Side-chain choices for a minibinder against an LD-carboxypeptidase domain

The target was an LD-carboxypeptidase C-terminal domain-containing protein from Bacillota, possibly just one domain of it. Its site combined a hydrophobic helix face with neighbouring strands and acidic loops.

Target sequence: MQRNTYKHEGYEVLQGNGIVKGHLIGGCIEVLEMLKGTEAWPEKEQWKNSILFFETSEDTPDPIYLEYWLRNYGSQGILNLINGIIIGKPYDNKYYEEYKKVILKIVRDELGFKDLPIMYNMNFGHTAPMITIPYGCVAEIDCDKAMFRILESGVI

Starting binder, 66 residues: MKRYRFKSLPWLQKMVDVLERRRDKAKEIADSGGPKAESAKRELRLLERELDSLMASPDGEEISVN

Here is the predicted structure of the unmutated complex.
Amino acid sequence: MQRNTYKHEGYEVLQGNGIVKGHLIGGCIEVLEMLKGTEAWPEKEQWKNSILFFETSEDTPDPIYLEYWLRNYGSQGILNLINGIIIGKPYDNKYYEEYKKVILKIVRDELGFKDLPIMYNMNFGHTAPMITIPYGCVAEIDCDKAMFRILESGVI
Amino acid sequence: MKRYRFKSLPWLQKMVDVLERRRDKAKEIADSGGPKAESAKRELRLLERELDSLMASPDGEEISVN
């Protein structure tokens, strides 16, 4: 079942192959840090089989902070539970290559998640044209075609 | 004042509730003129944008608060 299919030149598959599906959990990564430790932080059951989506804010945080934040996701066991990651373009493309290197350094090289699908340069967040990521919808990452689709709403 | 509700995704409603409380606090500090007002304005922008993004969810709706 297909609701929205997004074709976008420049979606970059950083790792992974094949097709994965999951319900969407995420947001601006700085805002997600505000939710840790609160009643709003998703339970492990809700992370299971999800696709994590995030973007960095227009404050263009130093890549070292993304490094710290991704390690935390690893320490919580979240990276073991999810089916994939999609990451929006940084504001004004600032730190584009640096963020990419941090993502692979931490997720693939340091934490060992070499097969977890990761798609970067997505057109959500602070760039135009934008798409809106519907929280809780089921989405699909096609690593082989570099495509992302919204499949259905309300799966959680 | 804007409030958001998610009828079929209770865990997402918890996220909205926390974000709205933090947004309201950040606005209070941002409007205070005190030493933390500028950092609160930055936090407020992040929170408002995130809440607006949640409105794009198929299950989300904006409600008025009287």
């Amino acid at each position: 079942m297909q609701r929205n299919t997004y074709k976008h030149e420049g979606y970059e598959v950083l790792q992974g192959n094949g097709i994965v599906k999951g319900h969407l959990i995420g947001g601006c990564i700085e805002v997600l840090e505000m939710l840790k430790g609160t009643e709003a932080w998703p339970e492990k059951e809700q992370w299971k089989n999800s696709i994590l989506f995030f973007e960095t804010s227009e404050d263009t945080p130093d890549p070292i902070y993304l490094e710290y934040w991704l390690r935390n996701y690893g320490s919580q066991g979240i990276l073991n539970l999810i089916n994939g990651i999609i990451i929006g373009k940084p504001y004004d493309n600032k730190y584009y290559e640096e963020y990419k290197k941090v993502i692979l350094k931490i997720v693939r090289d340091e934490l060992g998640f070499k097969d977890l699908p990761i798609m970067y340069n997505m057109n959500f967040g602070h760039t135009a044209p934008m798409i809106t990521i519907p929280y809780g919808c089921v989405a699909e990452i096609d690593c082989d075609k570099a495509m992302f689709r919204i499949l259905e709403s309300g799966v959680i | 004042m804007k409030r958001y509700r998610f009828k079929s995704l209770p865990w997402l409603q918890k996220m909205v509730d926390v974000l709205e409380r933090r947004r309201d606090k950040a606005k209070e500090i941002a409007d205070s003129g005190g030493p933390k007002a500028e950092s609160a304005k930055r936090e407020l922008r992040l929170l408002e944008r995130e809440l607006d993004s949640l409105m794009a969810s198929p299950d989300g709706e904006e409600i008025s608060v009287n």

Initially, the binder's first helix lay across target I25, L35 and A40, while its second ran past target M34, V31, E55 and Y135. All structures and outcomes here were computed, with effects on binding judged from predicted interfaces and never measured. Below, target residues are labelled as such, and all others are the binder's.

The first mutant combined W to Y at position 11, K to Y at 14, R to T at 49 and P to A at 58, and underperformed the start in silico. It could not be placed reliably on the target. Losing the R49 salt bridge to target E55, or W11's packing against target I25 and Q46, may have contributed.

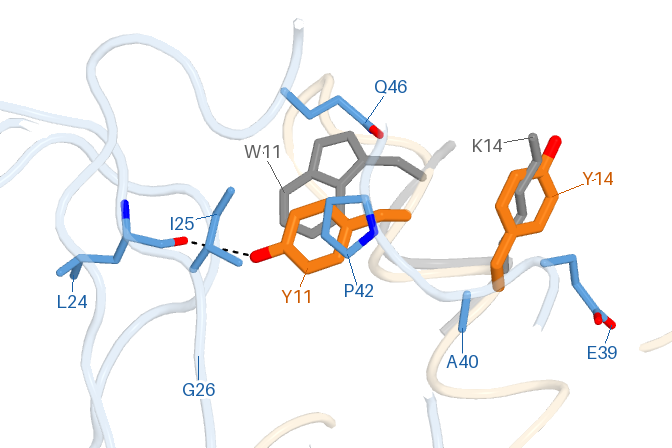
W to Y at 11 and K to Y at 14 near target I25, E39 and Q46, with old side chains gray, new ones orange and target residues blue. Each close-up shows one of several predicted models, with close polar atoms joined by dashes; only those that persist from model to model count as bonds in the text.

With L to Q at position 46, L to V at 54 and A to Y at 56, predicted affinity fell. In the second helix, Q46 met target S57 and V54 stayed against target Y135, but Y56 lost the alanine's contact with target T132. The binder also shifted, separating L9 from target I156.

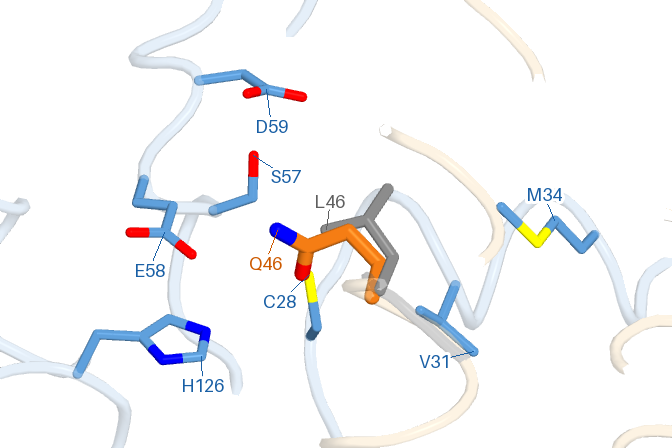
L to Q at 46 near target M34, S57 and D59.

Pairing W to F at position 11 with A to T at 56 left the modelled interface about as good as before, so the start was retained. F11 kept target I25 and Q46 and added target P42, while T56 only grazed target T132. Tryptophan's larger ring appeared dispensable.

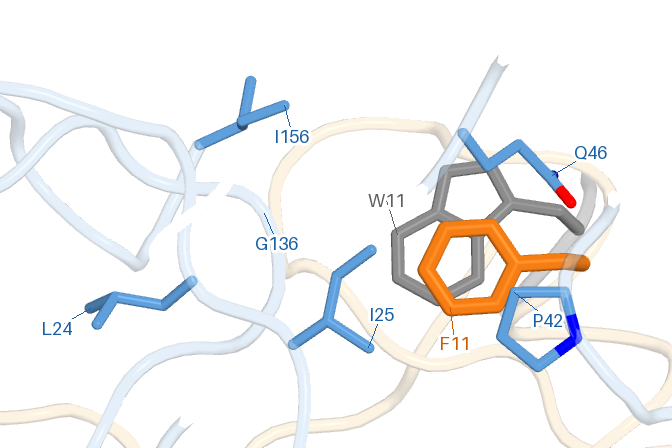
W to F at 11 beside target I25, P42 and Q46.

Next came V to F at position 18 and S to T at 57, and predicted affinity rose. F18, in the first helix, covered target L35, T38 and A40, giving up valine's contact with target E39. In the loop after the second helix, T57 kept the hydrogen bond to the backbone of target Y135 and also packed against that residue. Extra nonpolar surface at either position could explain the gain. This became the best design so far.

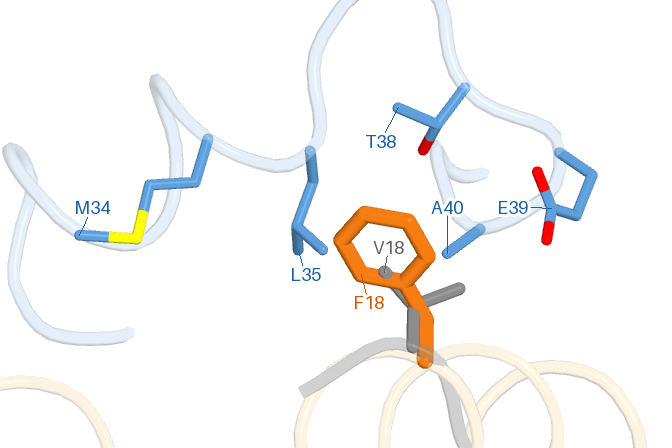
V to F at 18 over target L35, T38 and A40.

On that background, F to D at position 18 with L to Q at 19 made the modelled interface deteriorate. D18 lost target T38, and R21 lost its salt bridge to target E39, although Q19 reached target V31. Polar groups probably suited hydrophobic target L35 poorly, especially an acid so near target E39.

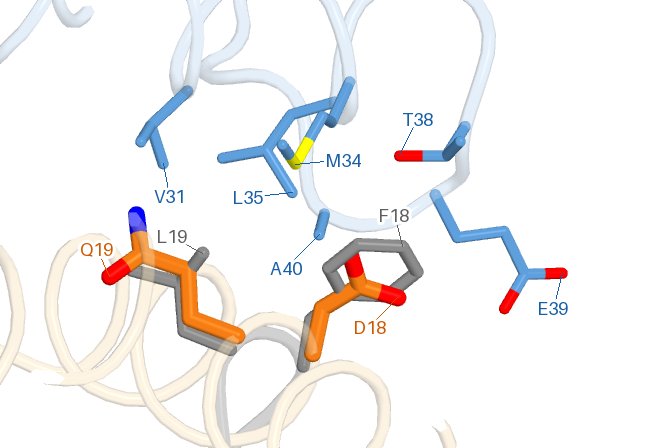
F to D at 18 and L to Q at 19 around target V31, L35 and E39.

A mutant carrying M to I at position 15, F to R at 18, L to W at 19 and E to V at 50 underperformed badly in silico. No dependable binding arrangement emerged. The replacements altered the side chains gathered around target L35 and removed the carboxylate that hydrogen-bonded to target Y135 and the backbone of target C28, leaving several possible causes.

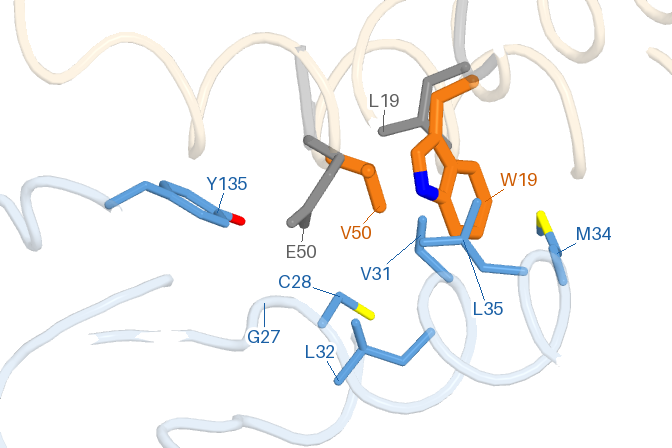
E to V at 50 and L to W at 19, laid onto the earlier design's pose near target C28, V31 and L35.

After K to H at position 14 and S to T at 53, predicted affinity fell sharply. H14 rested against target E39 and A40 but lacked lysine's hydrogen bond to the backbone of target E39. T53, like the serine, only brushed target Y135. Contacts were even gained elsewhere, so these changes did not explain so large a drop.

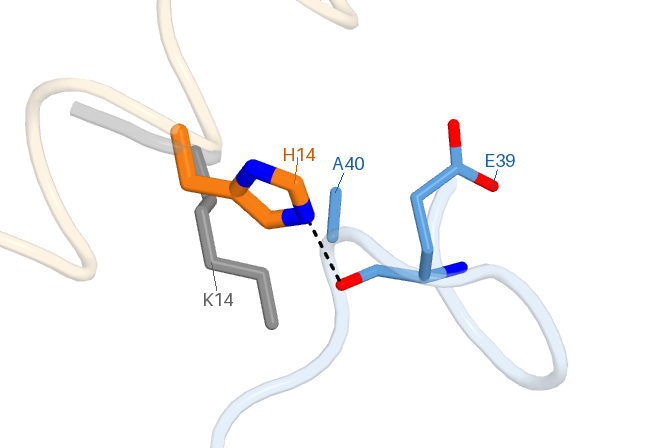
K to H at 14 beside target E39 and A40.

The combination of K to N at position 14, M to W at 15, R to K at 21 and R to W at 22 underperformed in silico. W15 spread widely, reaching target I25, L32 and Y135. However, the salt bridge to target E39 disappeared, as did hydrogen bonds to the backbone of target E39 and M34. Those losses may have outweighed the added packing.

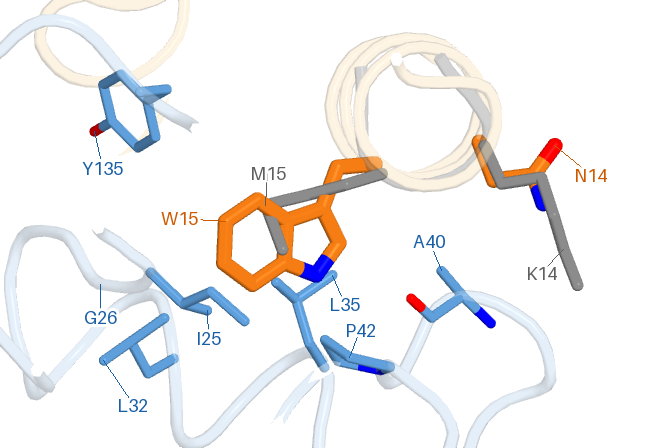
M to W at 15 and K to N at 14 among target I25, L35, A40 and Y135.

Changing W to F at position 11, R to L at 22 and T to S at 57 left predicted affinity about level, and none was kept. F11 again reached target P42, L22 packed against target M34 without arginine's hydrogen bond, and S57 still bonded to the backbone of target Y135. Serine's adequacy here hinted that F18 had mattered more in the earlier gain.

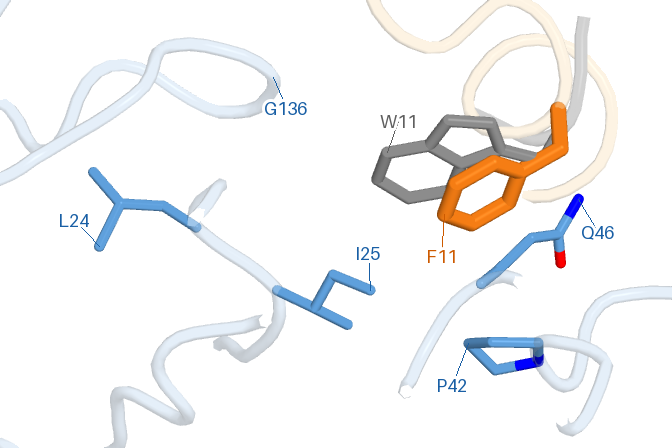
W to F at 11 near target I25, P42, Q46 and G136.

When R to E at position 22 accompanied E to D at 50, the modelled interface deteriorated. E22 let go of target M34. D50 still bonded to the backbone of target C28 but no longer to target Y135, perhaps because of its shorter reach. Adding negative charge against an acidic site may also have hurt.

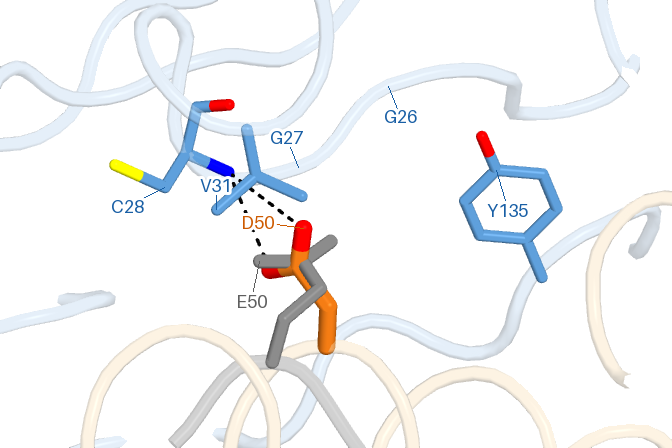
E to D at 50 near target G27, C28 and Y135.

The next mutant, with W to L at position 11, M to I at 15 and S to R at 53, outperformed the best design so far in silico and took its place. Where serine had hardly reached the target, R53 lay against target G27 and F53 and formed a salt bridge with target E55. It plausibly offset the repulsion between binder E50 and target E55. The first helix may have helped too, with L11 settling against target P42 and Q46, and I15 against target L35, A40 and Y135.

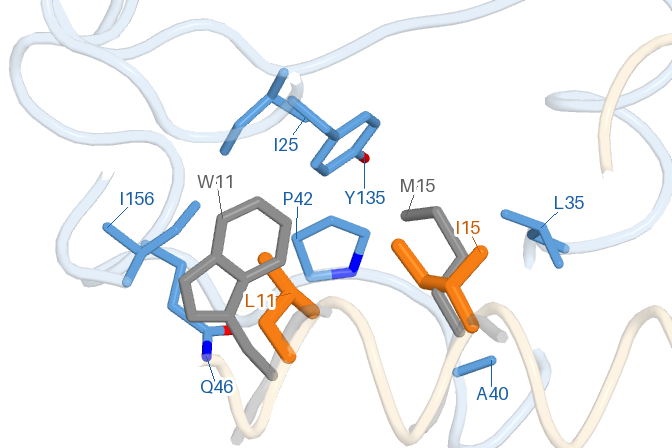
W to L at 11 and M to I at 15 near target L35, P42, Q46 and Y135.

From there, L to Y at position 9, L to F at 11, I to M at 15 and R to N at 53 lowered predicted affinity. Y9 exchanged packing on target I156 for a hydrogen bond to the backbone of target G136, and F11 and M15 remained engaged. The short, neutral N53 lost the salt bridge to target E55 and the nearby packing, a likely cost.

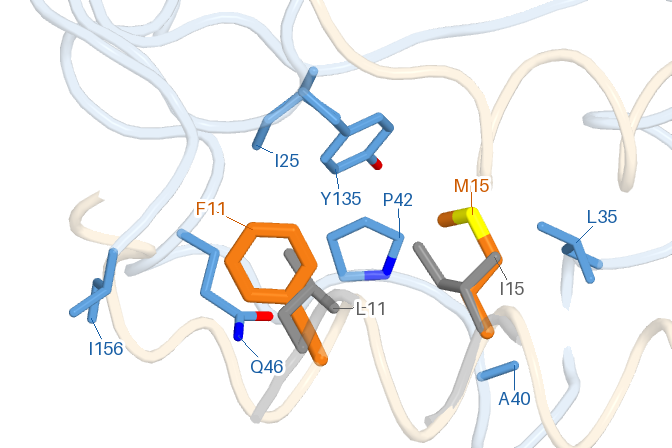
L to F at 11 and I to M at 15 near target I25, L35 and Q46.

With L to H at position 11, E to Q at 50 and R to I at 53, the modelled interface deteriorated markedly. H11 kept leucine's partners, and Q50 bonded to the backbone of target G26 and C28. I53 preserved arginine's packing but could not pair with target E55, which R49 took over. The shifted binder lost hydrophobic contacts from I15, L19 and L47, so neutralising position 50 was not enough to rescue this combination.

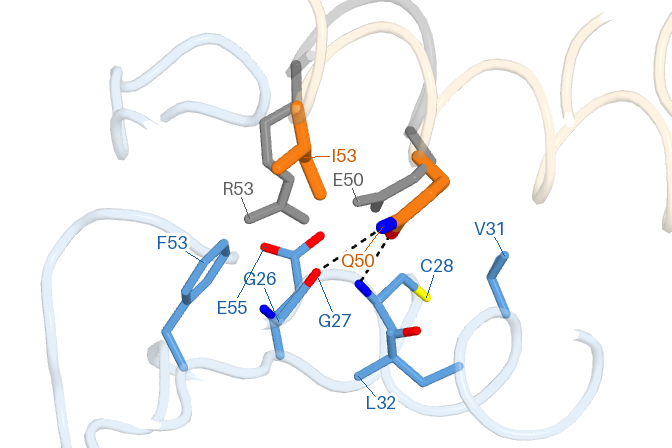
R to I at 53 and E to Q at 50 beside target G27, C28, F53 and E55.

Together, F to V at position 18, R to L at 22 and L to R at 54 underperformed in silico. V18 and L22 held their patches, and R54 gained a hydrogen bond to the backbone of target G26. Yet I15 came off target L35 and L19 off target V31, suggesting that the first helix sat less snugly.

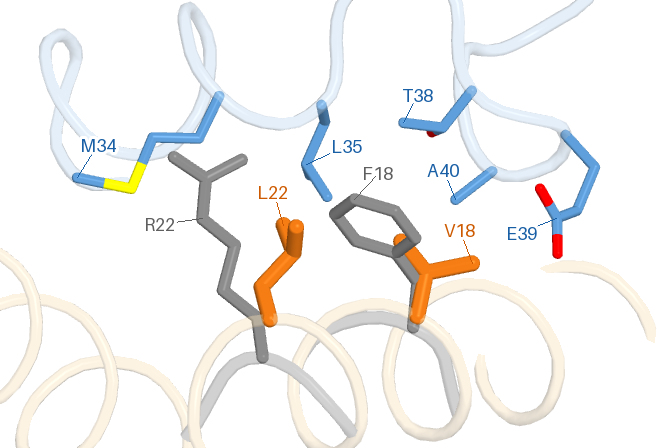
F to V at 18 and R to L at 22 over target M34, L35 and T38.

Combining F to K at position 18, R to L at 22 and E to M at 50 sent predicted affinity steeply down. The binder's placement became uncertain. Lysine put a charge where phenylalanine had covered target L35, and methionine could not reproduce glutamate's hydrogen bond to the backbone of target C28. Either might have unseated it.

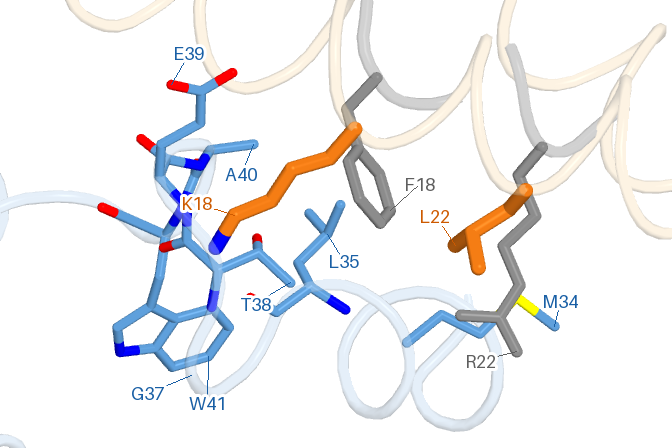
F to K at 18 and R to L at 22, overlaid on the earlier design's pose near target M34, L35 and T38.

For L to H at position 11 with L to E at 12, the result was a poorer modelled interface. H11 retained its packing and added a hydrogen bond to the backbone of target A40, but E12 lost leucine's contact with target Y135. That aromatic residue probably preferred a nonpolar neighbour.

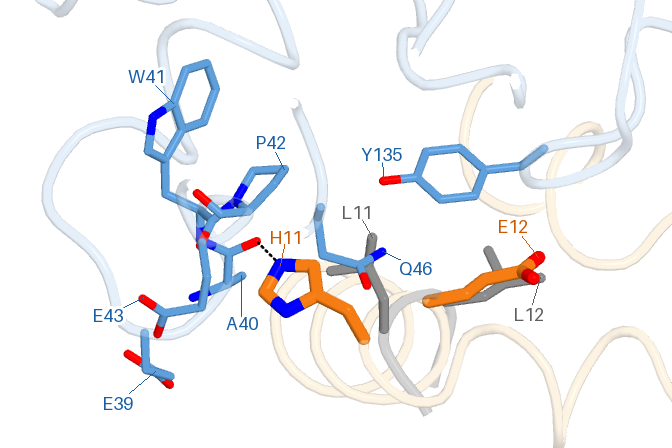
L to H at 11 and L to E at 12 near target A40, P42 and Y135.

Then came S to N at position 8, L to N at 9, D to E at 52 and M to Y at 55, and the modelled interface improved, making this the best design so far. In the loop before the first helix, N9 traded packing on target I156 for contact with target V155 and a hydrogen bond to the backbone of target Y135. L11 also gained target I25. Since N8 only skimmed the surface and positions 52 and 55 made no lasting contact, N9 seemed the likeliest contributor, though it was never tested alone.

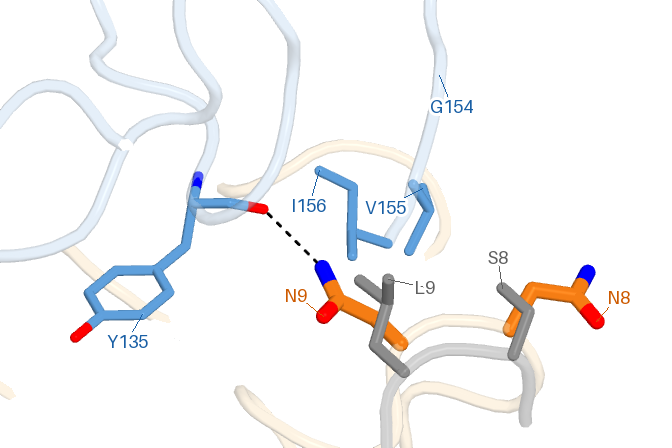
L to N at 9 and S to N at 8 near target Y135, V155 and I156.

A mutant with N to H at position 8, F to V at 18, L to R at 47 and E to D at 50 underperformed heavily in silico. It gave no trustworthy complex to inspect. Possible causes included reduced cover over target L35, a charge where leucine had met target M34, and a shorter reach toward target C28.

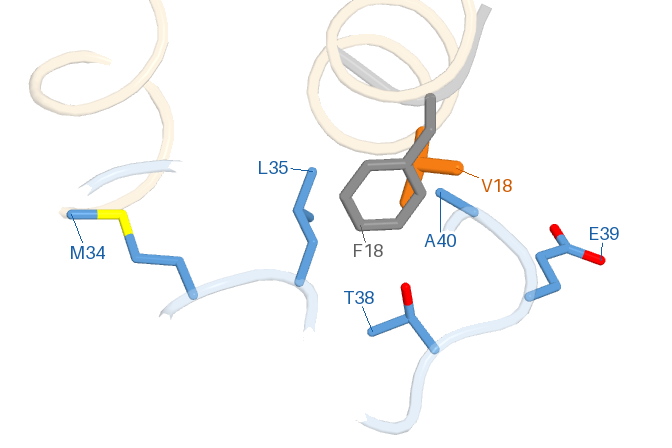
F to V at 18 near target L35, T38 and A40.

Following L to A at position 11, F to A at 18, R to G at 49 and R to K at 53, predicted affinity fell. The alanines scarcely reached the patches their predecessors had covered, and G49 lost the salt bridge to target E58. K53 still paired with target E55 but lacked arginine's packing against target G27 and F53. Glycine may also have loosened the second helix.

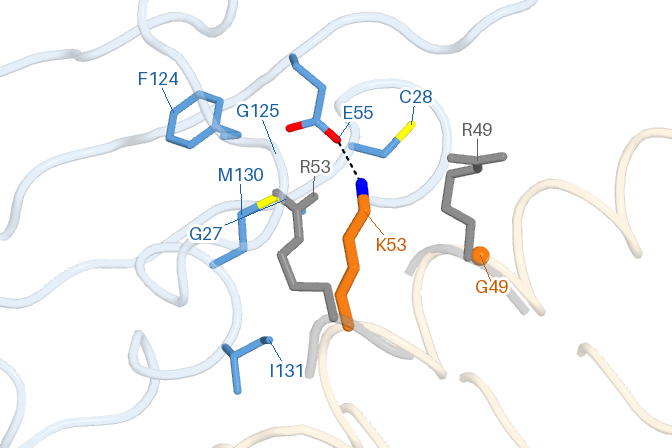
R to K at 53 and R to G at 49 near target G27, E55 and G125.

The best design overall was the one that introduced N8, N9, E52 and Y55, having inherited F18 and T57, then L11, I15 and R53. It far outperformed the start in silico, and its interface was predicted with confidence.

Final sequence: MKRYRFKNNPLLQKIVDFLERRRDKAKEIADSGGPKAESAKRELRLLERELERLYATPDGEEISVN

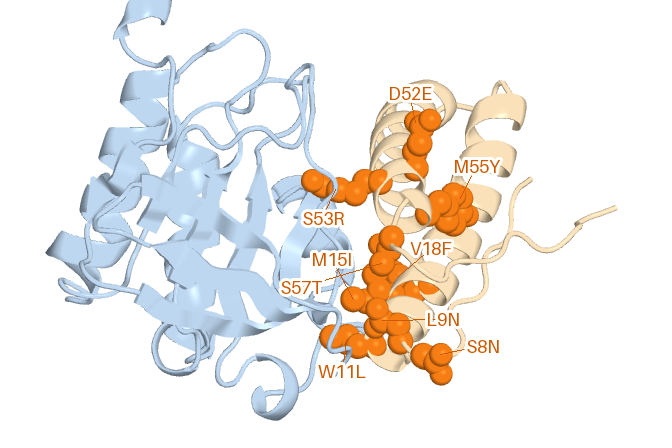
The whole final complex, with the target pale blue, the binder pale orange and side chains that differ from the start as orange spheres.

For this target, the predictions favored a hydrophobic face on the first helix: L11 against target I25 and P42, L12 and I15 against target Y135, and an aromatic F18 beside L19 over target L35. Hydrogen bonds to the target's backbone surrounded that face, from N9 to target Y135, K14 to target E39, R22 to target M34 and E50 to target C28. Long positive side chains met the acidic rim, pairing R21 with target E39, R45 with target D59, R49 with target E58 and R53 with target E55.

The predictions disfavored mutants with small or charged residues at position 18, an acid at 12 or 22, or arginine removed from 49 or 53. Every mutant that replaced E50 also underperformed, despite that residue's closeness to target E55. Because replacements always came in groups, these preferences remained inferences, but they pointed toward keeping that glutamate, placing an arginine beside it and preserving the hydrophobic cover over target L35 and Y135.